# Nanobody design against an Acetobacteraceae antibiotic biosynthesis monooxygenase

Target, the antibiotic biosynthesis monooxygenase from Acetobacteraceae bacterium: MAAKAKVTQTSAQRAHKAENKGKDAPKSLYAVITALPGHEAEVSKLLDGMAKNVRAEKGCVRYEIYTLASDPKVFHVEESYKNDKAFQAHVSQEYGKKFNEAIKPIVKDGAAEVVFLTNQK

Starting nanobody (VHH): EVQLVESGGGLVQPGGSLRLSCAASGRTSDLKNMAWFRQAPGQEREFVAGIMLAIEWLLYADSVRGRFTNSRDNSKNTLYLQMNSLRAEDTAVYYCAASSPNFDEDIWGTTPYEYWGQGTLVTVSS

Co-folded model of the target and the binder:
């Protein structure tokens, strides 16, 4: 009953896990940060500072900041890291923690919304 | 060991709102991610919303983006799911899930989650 379903999921999960965790596979994502009204310049400045730090990381491939053309309150950050190890190093940085605390009172929902991506090439 | 207890499910009309709570207890300091999944009759559990705890990044399934919001009460180790603009297709048992430090897989699948609550039923019916 439940044991058969779990064994089946475990086998598929292990195969999927091994495939997705290829040690050289890039880690790509985009983050959406929506400034509360009147805070757009402050969020932009904080992102500029974050970008300097992230771009200096050995494993950073891409860190580019945009706003929606139709709405300058909505920041879109395109990020890519060489592999899973590089991504883990990125998320452990203290300047990232400081950035997250600084945006909390001035952005929608107090945080970035993130979407992970799979490279098509 | 971690225990998760969901609450806040119920019957609500389309367009209505509910707030689900997930209280985490035990060895919670090592948790990496927390998420809400849901399961409708005859369906597999599907990802609804998640948070990467160390960096507080929010993730949502496309079907709920803009309508549901994750938030957390750090003092009580409680994850909330605010569900607005509810639709009939949101009817499901909602599960809170959490992953330990061994998580290094995608948070939108069930694989990384070692801890699960018992579920809370949300029914959206006119």
């Amino acid at each position: 009953m439940a044991a058969k379903a779990k064994v089946t999921q475990t086998s598929a999960q292990r195969a999927h896990k091994a495939e997705n965790k290829g040690k050289d596979a890039p880690k790509s994502l985009y983050a959406v940060i929506t400034a509360l009204p009147g805070h757009e310049a402050e969020v932009s400045k904080l992102l500029d500072g974050m970008a300097k730090n992230v771009r200096a990381e050995k494993g950073c491939v891409r860190y580019e900041i945009y706003t929606l053309a139709s709405d300058p309150k909505v920041f879109h950050v395109e990020e890519s890291y060489k592999n899973d190890k590089a991504f883990q190093a990125h998320v452990s940085q203290e300047y990232g923690k400081k950035f997250n605390e600084a945006i909390k009172p001035i952005v929608k929902d107090g945080a970035a919304e993130v979407v992970f991506l799979t490279n098509q090439k | 060991e971690v225990q998760l207890v969901e609450s806040g499910g119920g019957l609500v009309q389309p367009g209505g709102s509910l707030r689900l709570s997930c209280a985490a207890s035990g060895r919670t300091s090592d948790l990496k991610n927390m998420a809400w999944f849901r399961q409708a009759p005859g369906q597999e559990r599907e990802f609804v919303a998640g948070i990467m705890l160390a960096i507080e990044w929010l993730l949502y399934a496309d079907s709920v983006r803009g309508r549901f919001t994750n938030s957390r009460d750090n003092s009580k180790n409680t994850l909330y799911l605010q569900m607005n603009s509810l639709r009939a297709e949101d009817t499901a048992v909602y599960y809170c899930a959490a992953s330990s430090p061994n998580f290094d897989e995608d948070i939108w699948g069930t694989t990384p989650y070692e801890y699960w609550g018992q579920g809370t039923l949300v029914t959206v019916s006119s």

The binder's CDR2 pairs its backbone with target A112 and V114 and lies against a hydrophobic surface of target L29, F87, V91 and F116. Target K104 and E113 form salt bridges with binder E56 and R65. Numbering is sequential along each chain, not an antibody scheme.

All structures and binding outcomes here are computed, not measured. Each candidate mutates the reference, the best design so far.

## 1. I55→S/L59→I/T110→M

In CDR2, I55 touches target V91 and L59 touches target F116; T110 in CDR3 has no stable contact. The mutations are predicted to be harmless, and the start remains the reference.

S55 loses V91 but keeps a backbone hydrogen bond to target N100. The pose shifts, I59 adds target V114, and binder D104 pairs with target K23, so gains may offset the loss.

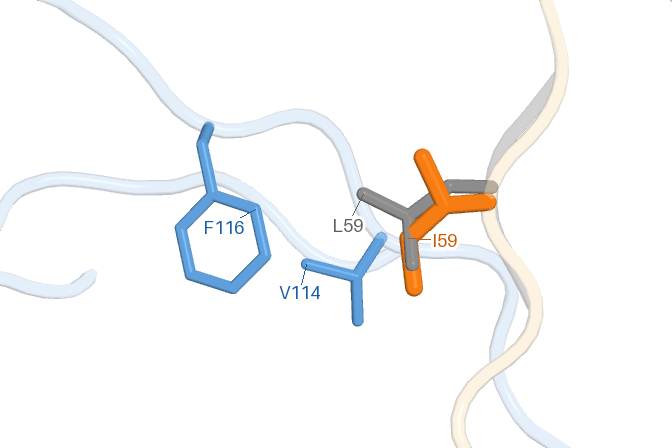
L59→I beside target V114 and F116, with the old side chain gray, the new one orange and the target blue. Dashes in these pictures mark polar contacts in a single prediction; only those that persist from model to model count as bonds in the text.

## 2. M52→L/I55→W/F103→L/T111→E

In CDR2, M52 rests on target F87 and F116, and I55 on target V91. CDR3's F103 and T111 have no regular partners. The candidate comes out ahead in the prediction and becomes the reference.

In a shifted pose, W55 spans target M50, H90, V91, G96 and N100. L103 reaches target F87, while L52 and E111 make no lasting contact. The broad indole covering this helical surface plausibly drives the gain, though no mutation is isolated.

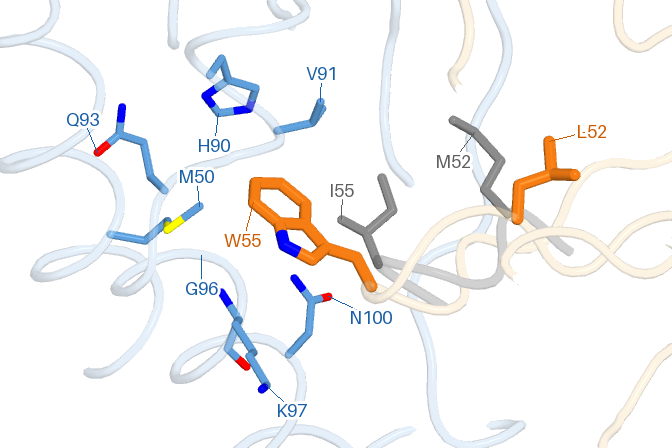
I55→W and M52→L, with target M50, H90, V91 and N100.

## 3. W55→M/L58→W/L103→T

W55 covers the helical patch and L103 touches target F87. L58 sits against target A111 and supplies CDR2's backbone pairing. The calculation strongly disfavors this candidate, and the reference stays.

No reliable pose emerges, so contacts cannot explain the result. Losing the ring at 55 or crowding the paired backbone could each contribute.

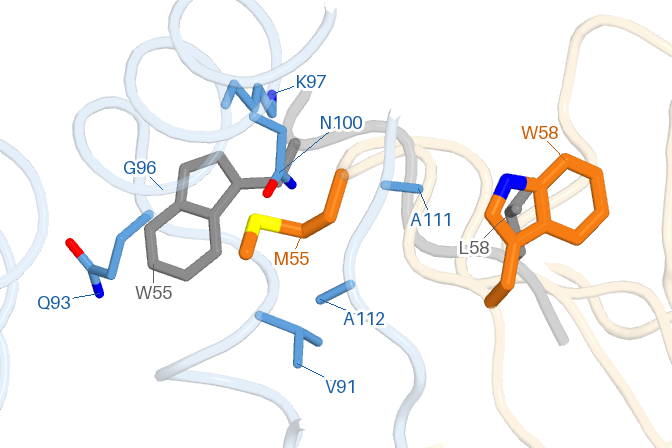
W55→M and L58→W, with target V91, N100, A111 and A112.

## 4. W55→F/L103→Q/G109→S

W55 and L103 contact the target's helices, while CDR3's G109 is unengaged. Predicted binding is about level, leaving the reference in place.

F55 keeps most of the patch, exchanging target M50 for K97, which suggests another aromatic ring can serve. Q103 only grazes target Q88, so a hydrophobic residue at 103 seems optional.

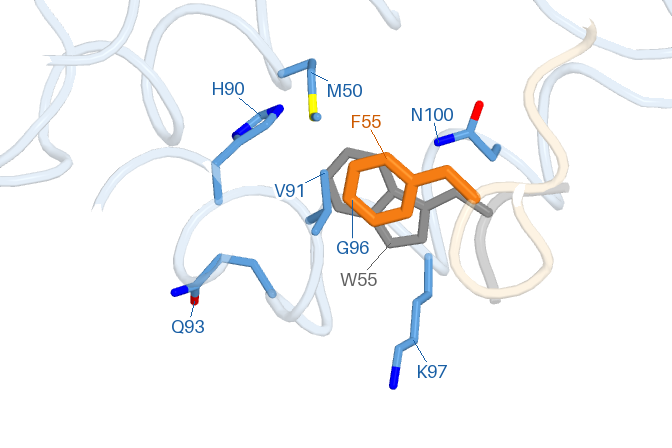
W55→F among target M50, H90, V91, K97 and N100.

## 5. L59→W/E111→Q

L59 lies on target V114 and F116; E111 has no consistent partner. The pair is neutral in silico and is not kept.

W59 retains only F116, and Q111 brushes target K4, Q9 and K17. Extra bulk at 59 appears to add little.

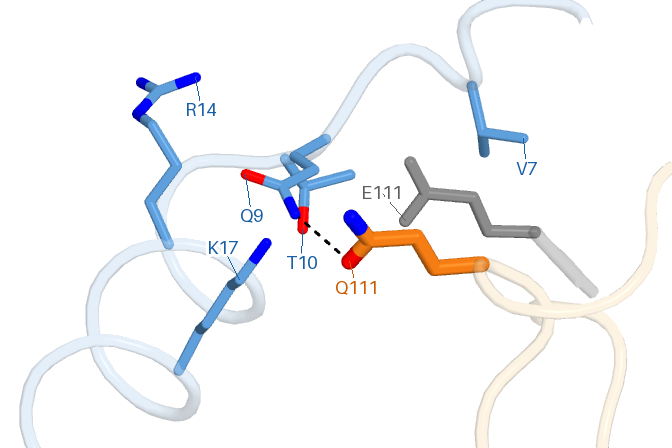
E111→Q near target V7, Q9, T10, R14 and K17.

## 6. W55→P/E56→G/D104→G/D106→L

W55 covers its patch and E56 pairs with target K104. In CDR3, D104 sits near the like-charged target D84, and D106 touches target K17. The set is predicted to impair binding and is dropped.

The pose shifts. P55 keeps only target V91 and a backbone hydrogen bond to N100, G56 loses the salt bridge, and L106 disengages. Lost aromatic packing may outweigh gains such as a bridge from binder E105 to target K27.

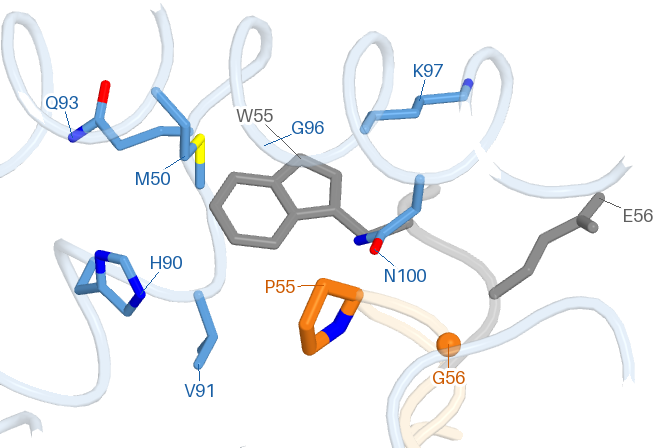
W55→P and E56→G, with target M50, H90, V91 and N100.

## 7. E56→A/W57→R/D106→S

E56 bridges to target K104, D106 touches target K17, and CDR2's W57 lies across target F87, V91, V114 and F116. The mutations are predicted to be harmless, and the reference is unchanged.

R57 hydrogen-bonds to target N100 and leans on A112 and V114. As the pose shifts, binder W55 trades part of its patch for target L29 and F87, perhaps standing in for the missing ring. The K104 bridge appears dispensable here.

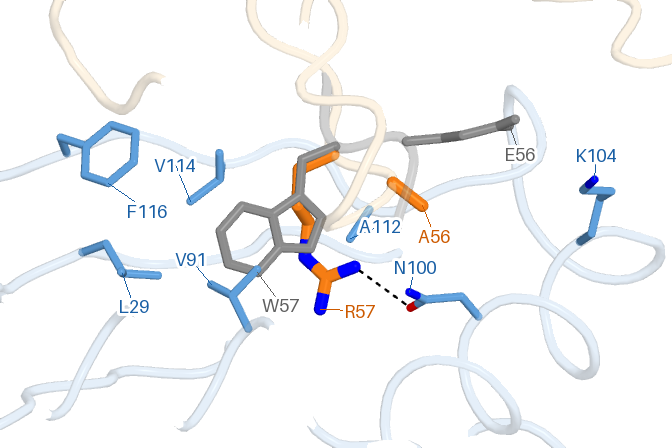
W57→R and E56→A, with target N100, K104, A112 and V114.

## 8. L58→R/L103→S/D104→H/E111→Q

L58 touches target A111, L103 touches target F87, D104 neighbors target D84, and E111 is free. The candidate underperforms in silico and is set aside.

The pose shifts, but R58 preserves the backbone pairing and adds a hydrogen bond to the backbone of target D109. S103 loses F87, a loss tolerated in candidate 4, so the contacts offer no clear cause.

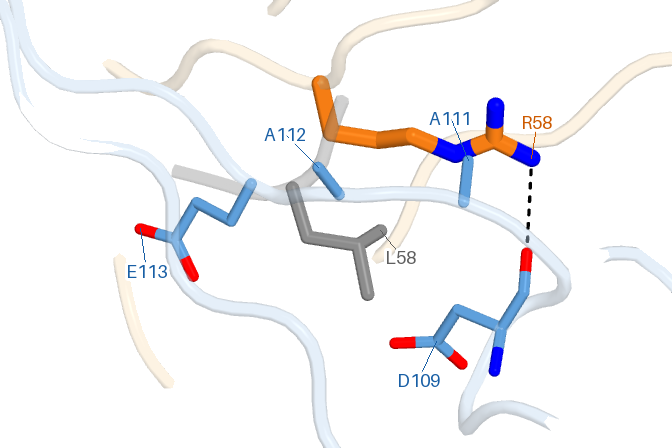
L58→R beside target D109, A111, A112 and E113.

## 9. W55→P/N102→L/D104→G

W55 spans the helical patch, CDR3's N102 grazes target Q88, and D104 lies near target D84. The candidate comes out behind in the prediction, so the reference holds.

In a shifted pose, P55 touches only target V91 and L102 finds no partner. As in candidate 6, proline probably covers too little of the surface.

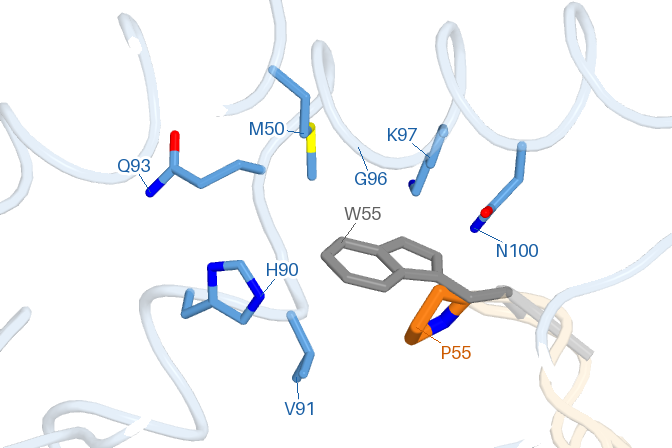
W55→P among target M50, H90, V91, G96 and N100.

## 10. D104→G/G109→L

D104 places its negative charge near target D84, and G109 has no stable contact. The pair is predicted to improve binding and becomes the reference.

L109 meets target K17, while G104 lightly touches target F87 and F116. Binder L52 and E105 reach F116 as binder W108 leaves it, and E105 bridges to target K27. Charge relief, loop flexibility and new packing may all help. D104→G also appears in candidates 6 and 9, which points further to proline as their problem.

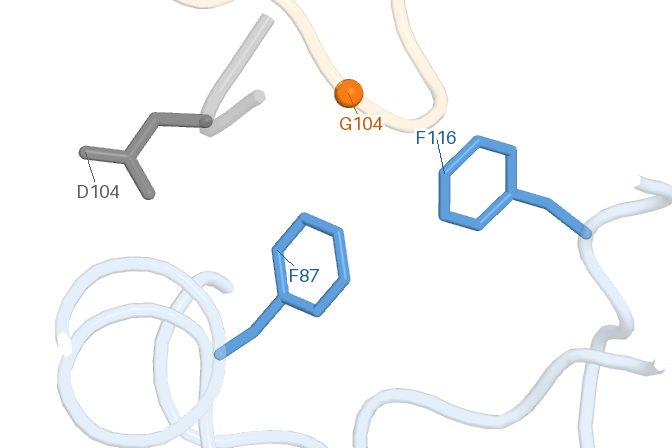
D104→G near target F87 and F116, with the old binder laid onto the new pose.

## 11. N33→T/P101→R/N102→L

N33 in CDR1 and P101 in CDR3 lack steady contacts, and N102 skims target Q88 and V91. The calculation favors this candidate, making it the reference.

L102 now packs against Q88 and V91, plausibly extending the hydrophobic interface. The same leucine is unengaged in candidate 9, so context seems to matter. T33 and R101 stay off the target, though indirect effects are possible.

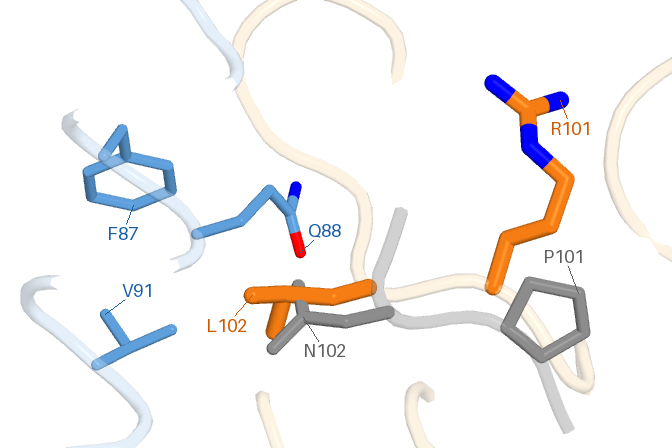
N102→L and P101→R, with target F87, Q88 and V91.

## 12. L52→T/E56→Y/L59→R/L109→I

L52 and L59 share target F116, with L59 also on V114. E56 pairs with target K104, and L109 rests on target K17. The set is predicted to be very harmful and is discarded.

The pose shifts, and both T52 and R59 lose F116. Y56 touches K104 without a salt bridge, I109 hardly reaches K17, and binder W55 loses target K97 and N100. Polar side chains probably suit the F116 ring poorly, though the losses are widespread.

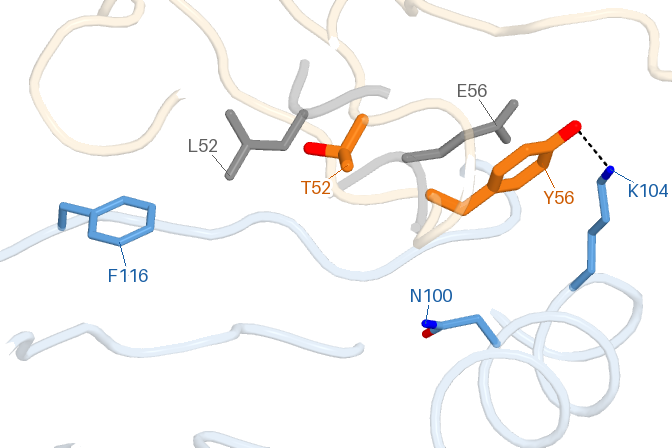
E56→Y and L52→T, with target N100, K104 and F116.

## 13. W55→P/E105→D/D106→G/W108→T

W55 covers the helical patch. In CDR3, E105 bridges to target K27, W108 lies on target Q13 and H16, and D106 is free. The candidate falls far behind in the prediction and is not kept.

The binder adopts a different pose, with P55 and T108 disengaged and D105 against target V91. Removing both tryptophans while shortening the acid likely leaves too little to hold the original orientation.

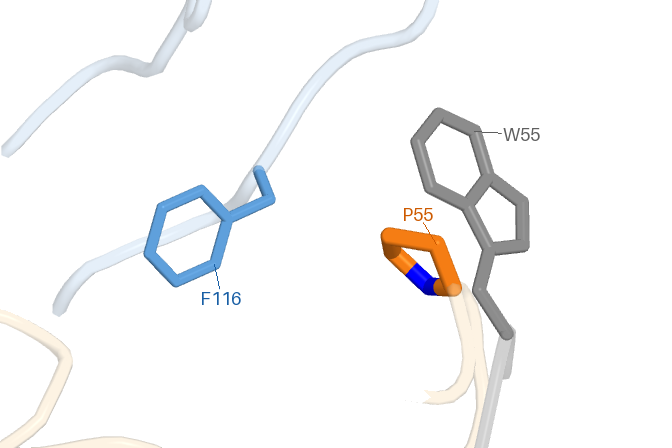
W55→P and target F116, with the old binder laid onto the new pose.

## 14. E56→S/L58→Y/T110→N

E56 pairs with target K104, and L58 touches target A111. T110 now contacts target V7 and hydrogen-bonds to Q9. The calculation disfavors the set, and the reference stands.

Y58 keeps leucine's contacts, but S56 loses the bridge and N110 loses both partners. Since candidate 7 tolerates losing that bridge, the change at 110 or bulk at 58 seems the likelier cost.

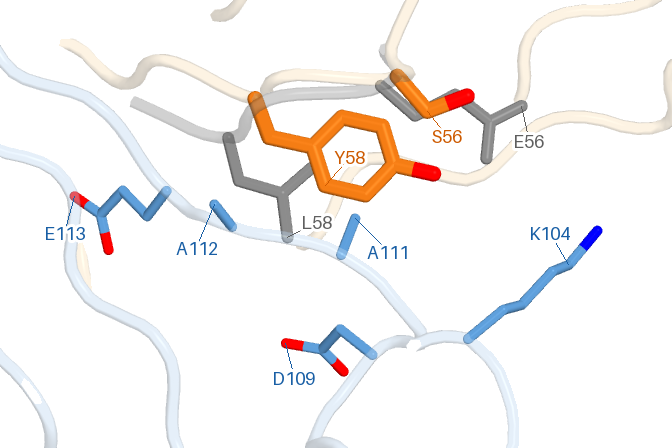
L58→Y and E56→S, with target K104, A111, A112 and E113.

## 15. L102→Y/G104→F/W108→L/T110→V

L102 sits on target Q88 and V91, and G104 grazes target F116. W108 and T110 hold target V7, Q9, Q13 and H16 between them. The candidate underperforms in silico and is dropped.

Y102 stays engaged, and F104 contacts target K27, S28, F87 and F116. However, binder L52 loses F116, L108 detaches, and V110 lacks the hydroxyl for bonding to Q9. These losses apparently outweigh the added packing.

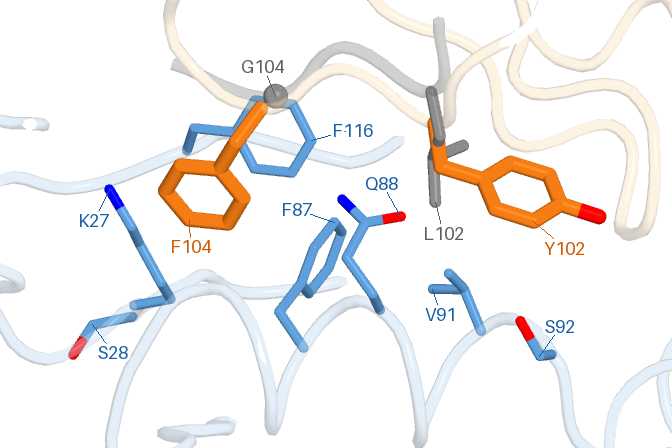
L102→Y and G104→F, with target K27, F87, Q88, V91 and F116.

## The final design and what the target wants

Candidate 11 is the best overall, with predicted binding far better than the start. It carries M52→L/I55→W/F103→L/T111→E, D104→G/G109→L and N33→T/P101→R/N102→L.

Final sequence: EVQLVESGGGLVQPGGSLRLSCAASGRTSDLKTMAWFRQAPGQEREFVAGILLAWEWLLYADSVRGRFTNSRDNSKNTLYLQMNSLRAEDTAVYYCAASSRLLGEDIWLTEPYEYWGQGTLVTVSS

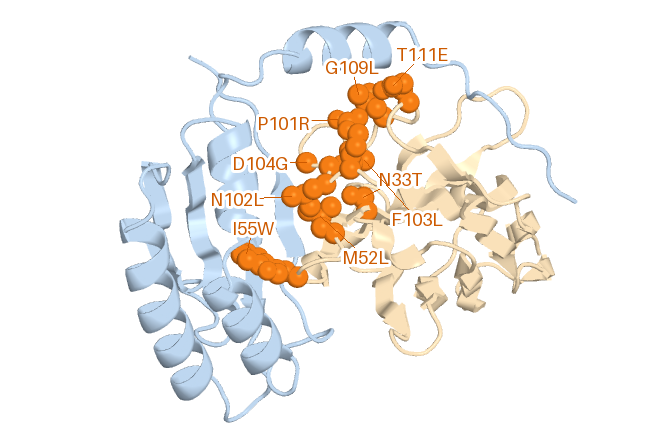
The final complex, with the target pale blue, the binder pale orange and side chains that differ from the start as orange spheres.

The predictions favor a CDR2 whose backbone pairs with target A112 and V114, with an aromatic at binder 55 over target H90 and V91. They also favor leucine at 58 and hydrophobic side chains at 52 and 59 around target F116. Binder E56 and W57 contribute contacts but can be replaced together.

In CDR3, the favored combination is leucine at 102 and 109, glycine at 104, and glutamate at 105 for target K27. Binder W108, T110 and E111 engage the target's N-terminal region through packing, a hydrogen bond and a salt bridge with target K17.

The predictions disfavor designs with proline at binder 55, larger residues at 58, polar residues at both 52 and 59, or replacements for W108 and T110. Because every mutation is tested alongside others, these preferences remain inferences.